# A nanobody against the helical surface of a Chitinophaga HPt protein

The target was an HPt domain-containing protein from Chitinophaga, and the sequence used may represent just one domain of it. The site was a largely helical surface, with aromatic and aliphatic side chains alongside a few polar ones and an aspartate in a loop.

Target sequence: MRNSAEKLRQLANVATPAYSFEYLLLVSAGDYKFLKEIASMYLDALLEYVNSCRQLAADKDLDTLKHQTHKIATSFKSLGMDYLQPCFDQIKHTGAWDNATNDSINILINTAENNVPLVRKDLDL

Starting nanobody (VHH) sequence: QLQLVESGGGLVQAGGSMRLSCAASRNIADFLVGWHRQAPGKQRELVAKIFLTVTRYADSVKGRFTISRDNTKNTVYLQMNSLKVEDTAVYYCAAIDPDLNKEYWGQGTQVTVSS

Modelled complex:
């Protein structure tokens, strides 16, 4: 598992659907170092979002939550987490920081905290 | 649809500098954008690519060429320094919309490096 081509094939076969590398494989076009750099950028953004969400929840800052969630959605989706779309949609359309908003944020936080370490391990980061 | 127009090519002496521009007809901030080149009788090769803030370069141009973007102008640049005769080629801008998996190409701009 020491050359870039073998690692790229291994990433294409990551099983079922907590995250996937299909998008990153497309944009990296066979360049494993490029893939790792792009992924690192997304992973860092996800962790920053998680930390920000804790403060936004304390302040009930809905407008900032909406803005940051709109910006982060691409990072989740680029790692194959399109199943989070209902959370993005709920936050986009809510008029108040309600129980559904808390549920959506908790799903986003838990998903990122569970998946980021696994993605890092798969990418030797 | 997306149109890409390259400009900035021309004749330059070896050791000189030149900047190419790729102007897009709409926002390409989320696209994978690259510069490719094709010398006469050779296959087209990647020179540099940029996705968001991440860049990569062909080994033959590392340290001499810099890809950059200005998203307010929908434009991607290739700064070429310390030019060599072997850099003579038609340079193409290409952009990939990763959401649609669609690839767009410009018509190319000639760069000629004379010794």
């Amino acid at each position: 598992m020491r050359n870039s081509a073998e690692k790229l094939r291994q990433l294409a076969n990551v099983a079922t659907p907590a995250y996937s590398f299909e998008y990153l494989l497309l944009v990296s076009a066979g360049d494993y170092k490029f893939l790792k750099e792009i992924a690192s950028m997304y992973l860092d953004a996800l962790l920053e979002y998680v930390n920000s969400c804790r403060q936004l929840a304390a302040d009930k800052d809905l407008d900032t939550l909406k803005h940051q969630t709109h910006k982060i959605a691409t990072s989740f989706k680029s790692l194959g987490m399109d199943y989070l779309q209902p959370c993005f949609d709920q936050i986009k359309h809510t008029g108040a920081w309600d129980n559904a908003t808390n549920d959506s944020i908790n799903i986003l936080i838990n998903t990122a905290e569970n998946n980021v370490p696994l993605v890092r391990k798969d990418l030797d980061l | 649809q997306l149109q890409l127009v390259e400009s900035g090519g021309g004749l330059v002496q070896a050791g000189g500098s030149m900047r190419l521009s790729c102007a897009a007809s709409r926002n390409i901030a989320d696209f994978l954008v690259g510069w490719h080149r094709q010398a006469p009788g050779k296959q087209r090769e990647l020179v540099a690519k940029i996705f968001l803030t991440v860049t990569r370069y062909a080994d033959s141009v590392k340290g001499r060429f810099t890809i950059s973007r200005d998203n307010t102008k929908n434009t991607v640049y290739l700064q070429m320094n310390s030019l060599k005769v072997e850099d003579t080629a038609v340079y193409y801008c290409a952009a990939i919309d990763p959401d649609l998996n669609k690839e767009y190409w410009g018509q190319g701009t000639q760069v000629t490096v004379s010794s």

The structures and binding outcomes described here are all predictions, with no experimental affinity measurements behind them. Residues are numbered sequentially along each chain, not by an antibody scheme. Each mutant was made from, and compared with, the best design so far, called the baseline.

In the starting model, the binder's second complementarity-determining region (CDR2) supplied most of the interface. Its Phe51 lay against target Tyr23, Val27, Phe34 and Ile38, while its Lys49, Leu52, Val54 and Arg56 covered the surrounding surface. Leu32 reached the target from CDR1, as did Pro98 and Asn101 from CDR3.

## CDR2 and CDR1 beside target Met41 and Phe34

The first mutant changed binder threonine 53 to valine and was disfavored by the calculation. This CDR2 threonine had only grazed target Met41, and the mutant could not be placed reliably on the target. Valine has nearly the same shape but lacks the hydroxyl, so that group may have mattered, although the contacts did not show how.

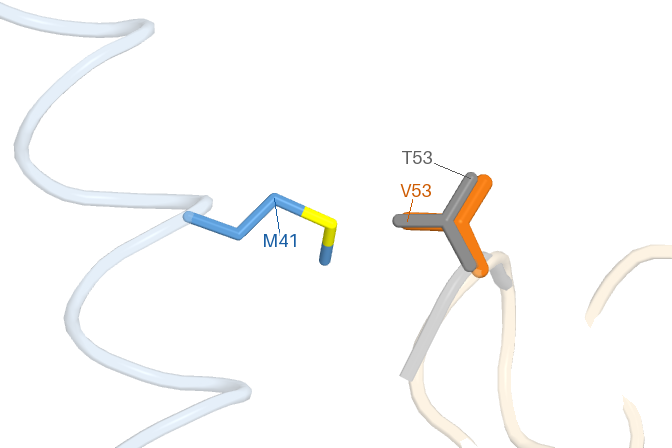
Binder threonine 53 to valine is shown beside target Met41, with the old side chain gray, the new one orange and the target residue blue. Each close-up shows one of several predicted models, with close polar atoms joined by dashes; the description keeps to bonds found in a majority of the models.

Changing binder leucine 32 to isoleucine together with lysine 49 to serine lowered predicted affinity. Leu32 had rested on target Val27 and Phe34, while Lys49 had touched Phe34 and hydrogen-bonded to the backbone of target Ser28. No dependable model of the new complex emerged. Serine was probably too short to reach that backbone, but either mutation could have been responsible.

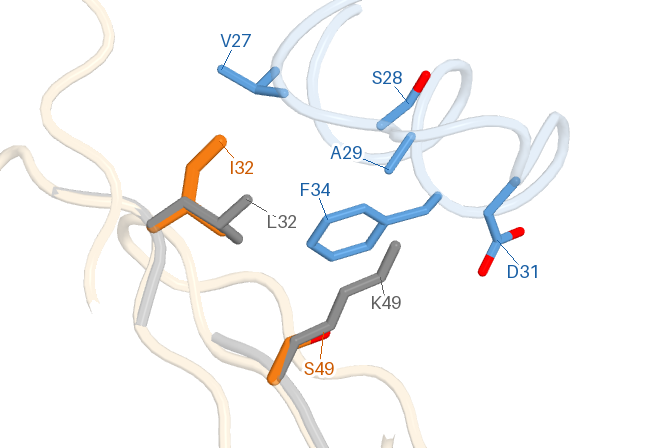
Binder lysine 49 to serine and leucine 32 to isoleucine are overlaid on the earlier pose, near target Val27, Ser28 and Phe34.

Binder leucine 32 to methionine, paired with threonine 55 to histidine, was predicted to be harmful. The first put a longer, more flexible chain at the position facing target Val27 and Phe34. The second introduced a ring into CDR2 where threonine had only skimmed target Phe34 and Glu37. The mutant's placement was uncertain, and the two effects could not be separated.

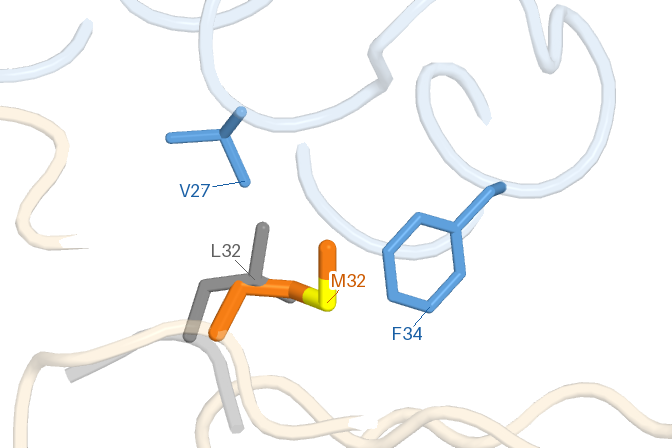
Binder leucine 32 to methionine appears with target Val27 and Phe34.

## The patch around target Tyr23, Leu26 and Val27

For binder asparagine 101 to isoleucine, in CDR3, the predicted effect was negative. Asn101 had leaned on target Leu26, which might seem a natural partner for isoleucine, yet the mutant gave no trustworthy binding geometry. A hydrophobic neighbor was evidently not enough to justify a hydrophobic replacement.

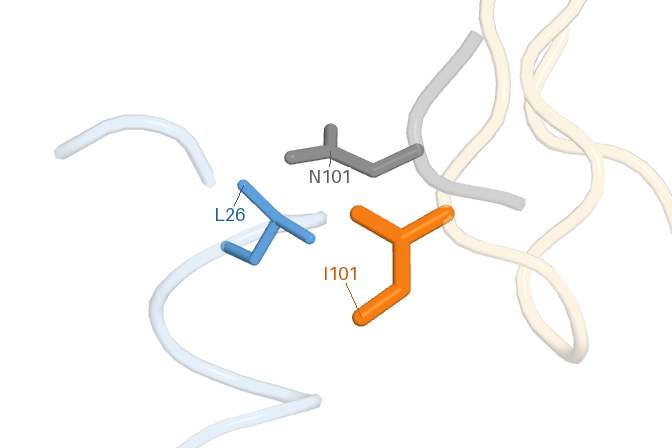
Binder asparagine 101 to isoleucine is drawn next to target Leu26.

A triple mutant changed binder phenylalanine 51 to isoleucine, arginine 56 to tyrosine and proline 98 to isoleucine, and was inferior by the score. It removed the aromatic ring from the hydrophobic patch, the charge that paired with target Asp31, and the proline lying against target Tyr23 and Val27. With no reliable structure, the loss could not be assigned to any one change.

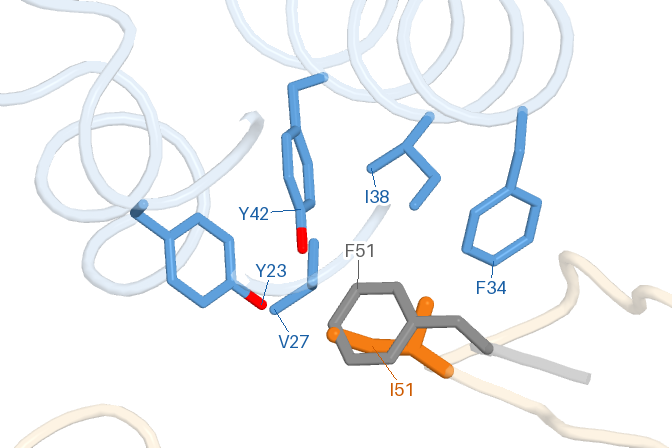
Binder phenylalanine 51 to isoleucine is shown among target Tyr23, Val27, Phe34 and Ile38.

With binder leucine 32 to methionine and lysine 49 to phenylalanine, predicted affinity was lower. Both original residues had touched target Phe34, and their replacements could not be located with confidence. A phenylalanine side chain cannot donate lysine's hydrogen bond to target Ser28, which offered one explanation, though the methionine may also have contributed. The starting design remained the baseline.

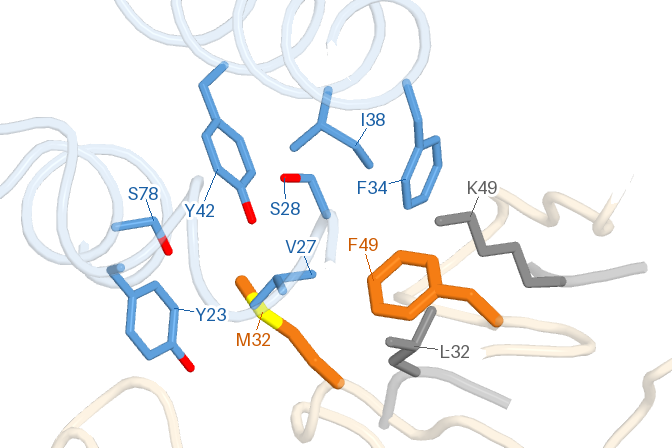
Binder lysine 49 to phenylalanine and leucine 32 to methionine appear with target residues including Val27, Ser28 and Phe34.

The single mutation of binder leucine 32 to valine was favored by the calculation. Leucine had reached both Val27 and Phe34 of the target, whereas the shorter valine kept only Val27. The contacts therefore did not explain the gain, although a compact hydrophobic side chain may have fitted more easily here. This mutant became the baseline.

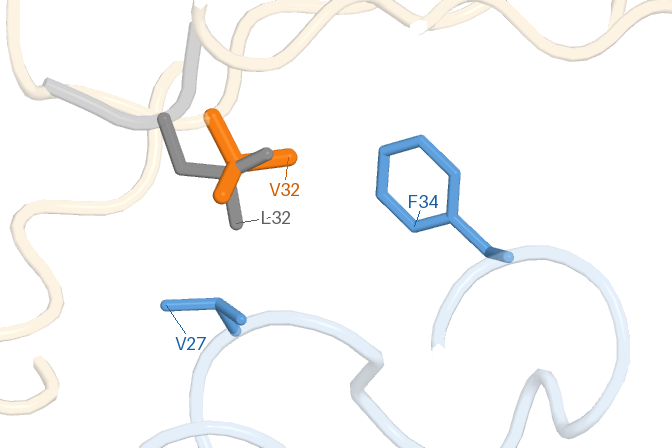
Binder leucine 32 to valine is seen beside target Val27 and Phe34.

Next came binder leucine 52 to valine, isoleucine 96 to phenylalanine and proline 98 to valine, whose combined predicted effect was positive. Val52 kept leucine's contact with target Met41 but gave up Tyr42. In CDR3, Phe96 brushed target Leu26, where isoleucine had made no steady contact, and Val98 added Leu26 to proline's partners, Tyr23 and Val27. Binder Val32 also gained contact with target Phe34. Better coverage of Leu26 was a plausible cause, but no mutation was isolated. All three were carried into the new baseline.

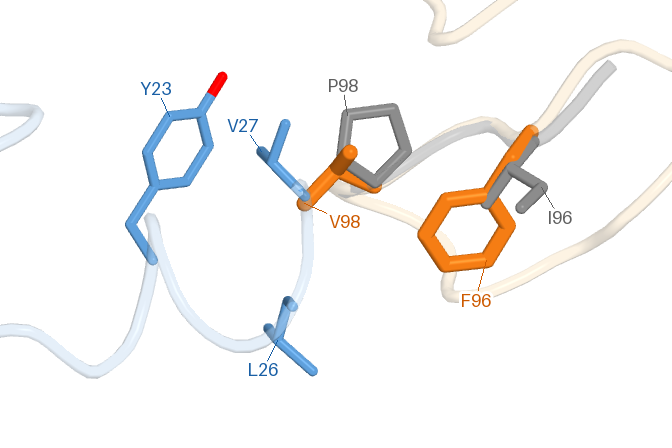
Binder proline 98 to valine and isoleucine 96 to phenylalanine are shown with target Tyr23, Leu26 and Val27.

## The target's Asp31 loop and the binder's CDR3

Mutating binder arginine 56 to serine was predicted to be harmless, ranking about level with the baseline. Arginine had formed a salt bridge with target Asp31 and lain along Lys33 and Phe34. Serine retained only Phe34, and binder Val32 lost its own contact with that ring. The salt bridge apparently added little, perhaps because pairing charges costs them favorable interactions with water. The baseline was left unchanged.

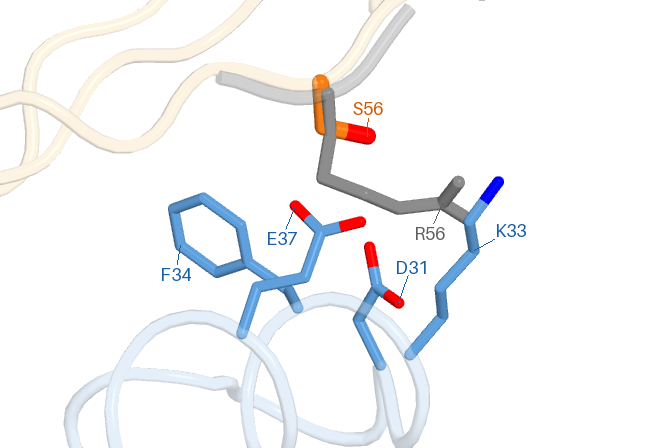
Binder arginine 56 to serine is drawn with target Asp31, Lys33, Phe34 and Glu37.

Binder valine 98 to isoleucine was inferior by the score. The larger residue still met target Leu26 and Val27 but lost Tyr23, and binder Val32 no longer rested on target Val27. One extra carbon may have shifted the packing locally, suggesting that this position suited a compact side chain.

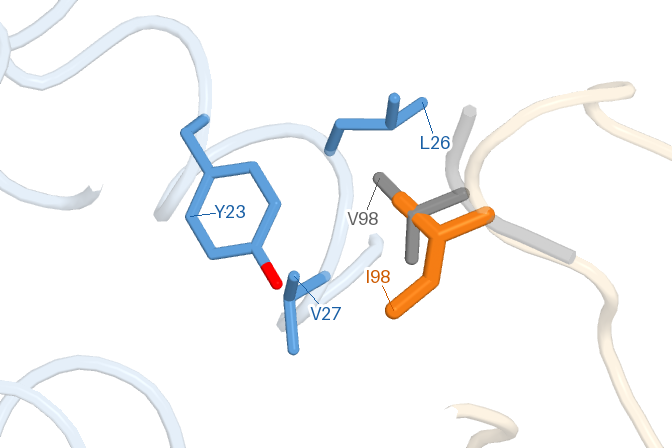
Binder valine 98 to isoleucine appears alongside target Tyr23, Leu26 and Val27.

## The hydrophobic center around target Phe34 and Ile38

Combining binder phenylalanine 51 to tryptophan with arginine 56 to lysine made predicted affinity far lower. The mutations preserved aromatic character and positive charge, yet no convincing complex was obtained. Since position 56 had tolerated serine, the likelier problem was fitting tryptophan's larger ring among target Tyr23, Val27, Phe34 and Ile38. That remained an inference, as neither mutation was tried alone.

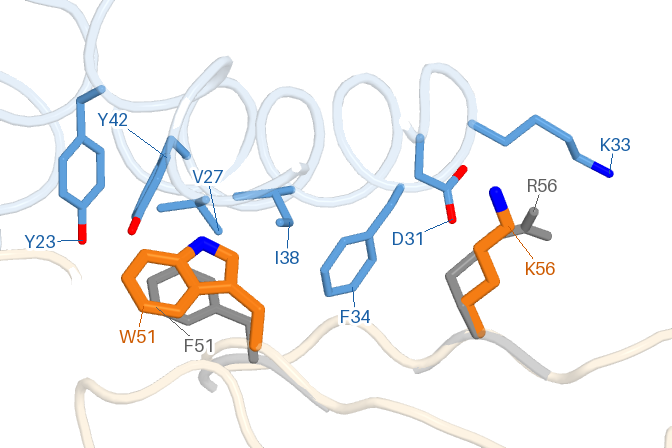
Binder phenylalanine 51 to tryptophan and arginine 56 to lysine are superimposed on the earlier pose, with target Tyr23, Asp31, Phe34 and Ile38.

On its own, binder valine 54 to tyrosine was strongly disfavored by the calculation. In the baseline, Val54 nestled against target Phe34, Glu37, Ile38 and Met41, whose spacing puts them along one face of a helix. The mutant's position could not be established, but a bulky phenol ring probably needed more room than this close approach allowed.

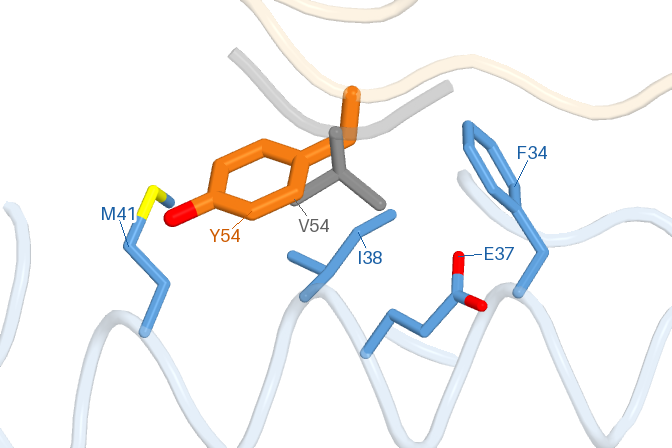
Binder valine 54 to tyrosine is shown against target Phe34, Glu37, Ile38 and Met41.

Binder valine 32 to serine, threonine 55 to leucine and phenylalanine 96 to isoleucine together had a strongly negative predicted effect. Valine's packing against target Val27 and Phe34 dwindled to glancing contact with serine. Leu55 grazed target Glu37 but no longer Phe34, and Ile96 kept a light touch on target Leu26 while adding one on Ala29. Weaker hydrophobic packing at position 32 was the clearest change, though not a proven cause.

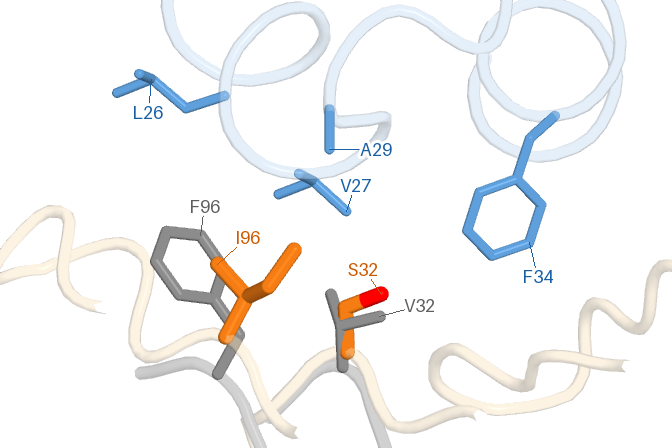
Binder valine 32 to serine and phenylalanine 96 to isoleucine appear with target Leu26, Val27, Ala29 and Phe34.

The mutant carrying binder valine 32 to aspartate and phenylalanine 51 to serine was far inferior by the score. Both original side chains had covered target Val27 and Phe34, and the new arrangement was too uncertain to interpret. A carboxylate and a small hydroxyl-bearing side chain would be expected to make poor partners for that nonpolar surface.

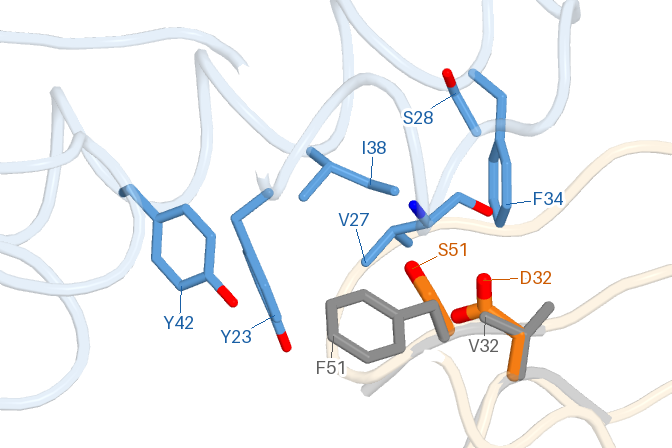
Binder phenylalanine 51 to serine and valine 32 to aspartate are laid over the earlier pose, near target Tyr23, Val27, Phe34 and Ile38.

Changing binder phenylalanine 51 to isoleucine, valine 52 to lysine and valine 54 to isoleucine was predicted to be very harmful. Ile51 held target Phe34 and Ile38 but lost Tyr23 and Val27, while Lys52 and Ile54 kept their predecessors' partners. Binder Val32 also lost target Phe34. Binder Lys49 exchanged its baseline salt bridge to target Asp31 for hydrogen bonds to the backbone of Val27 and Ser28, and binder Arg56 gained a salt bridge with target Glu37. These new polar contacts seemingly could not offset the losses.

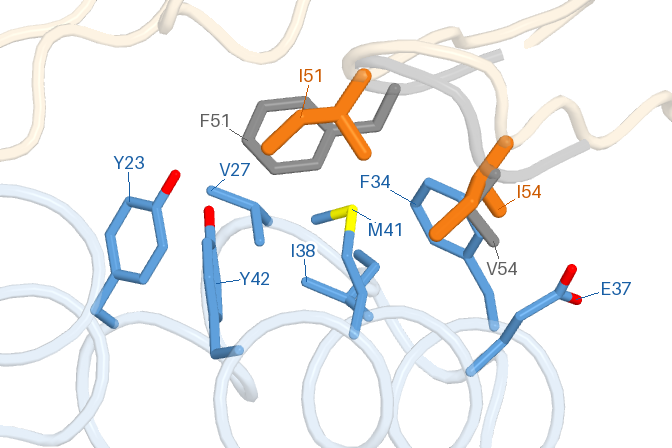
Binder phenylalanine 51 to isoleucine and valine 54 to isoleucine are drawn with target Tyr23, Val27, Phe34, Ile38 and Met41.

For binder phenylalanine 51 to methionine plus valine 54 to methionine, predicted affinity was much lower. The original pair had shared target Phe34 and Ile38, and the mutant settled into no credible binding mode. Methionine is hydrophobic but flexible, so the result suggested that shape mattered at one or both positions. The baseline again stayed as it was.

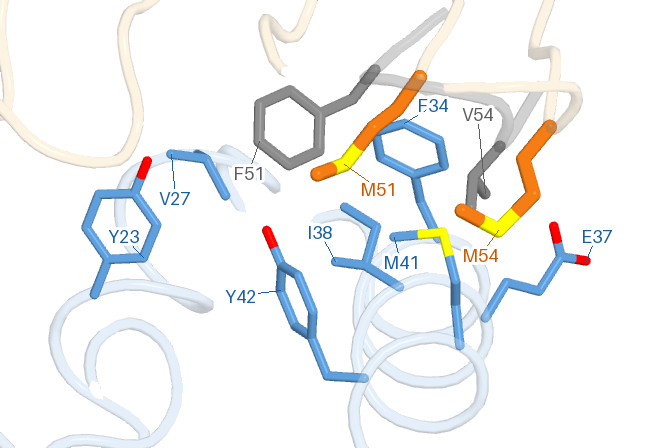
Binder phenylalanine 51 to methionine and valine 54 to methionine are seen with target residues including Phe34, Ile38 and Met41.

## CDR2 and CDR3 at target Asp31 and Leu26

Binder arginine 56 to serine, combined with valine 98 to proline, was predicted to be helpful. Ser56 replaced the salt bridge to target Asp31 with a hydrogen bond, keeping Phe34 but not Lys33. Pro98 retained valine's contacts with target Tyr23, Leu26 and Val27. Elsewhere, binder Lys49 gained a hydrogen bond to the backbone of target Ser28, binder Phe96 settled onto target Leu26, and binder Val32 lost target Phe34. Because serine alone had been neutral, the gain pointed to proline or to the pairing, possibly through a stiffer CDR3. Both mutations were kept.

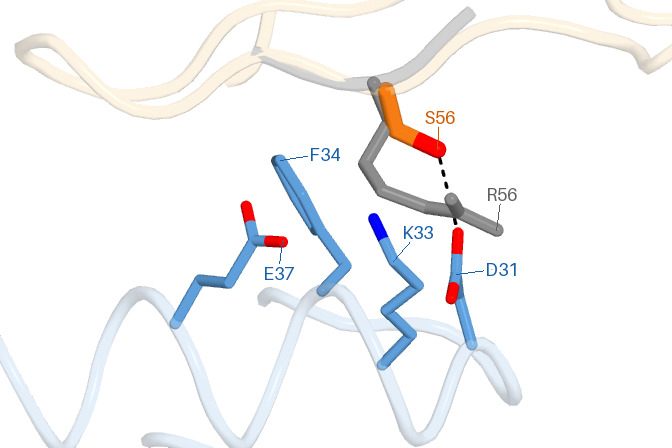
Binder arginine 56 to serine is shown near target Asp31, Lys33, Phe34 and Glu37.

## The whole interface

That mutant was the best design overall. It was far superior to the start by the score, although its predicted interface was only moderately confident. It differed from the starting binder at Val32, Val52, Ser56 and Phe96, with position 98 back at proline.

Final nanobody sequence: QLQLVESGGGLVQAGGSMRLSCAASRNIADFVVGWHRQAPGKQRELVAKIFVTVTSYADSVKGRFTISRDNTKNTVYLQMNSLKVEDTAVYYCAAFDPDLNKEYWGQGTQVTVSS

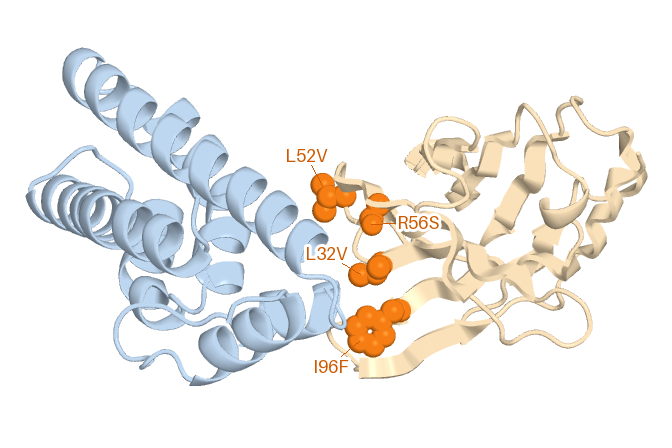
The final complex is shown with the target pale blue, the binder pale orange and the side chains that differ from the start as orange spheres.

The predictions favored a binder that matched the shape of the target's hydrophobic surface. At its center were a phenylalanine at binder position 51, spanning target Tyr23, Val27, Phe34 and Ile38, and a small branched valine at 54. Around them, the favored design placed Val32 on target Val27, Val52 on target Met41, and Phe96 with a compact Pro98 over target Leu26. Binder Lys49 supplied a long, positive side chain for target Asp31 and the Ser28 backbone, while serine sufficed at binder position 56.

The calculations argued against tyrosine at binder position 54, isoleucine at 98 or 101, and valine at 53. They also disfavored every mutant that replaced binder Phe51 or Lys49 or made position 32 polar, though those mutations always came with others. Overall, close fit appeared to count for more in predicted affinity than added bulk, hydrophobicity or salt bridges.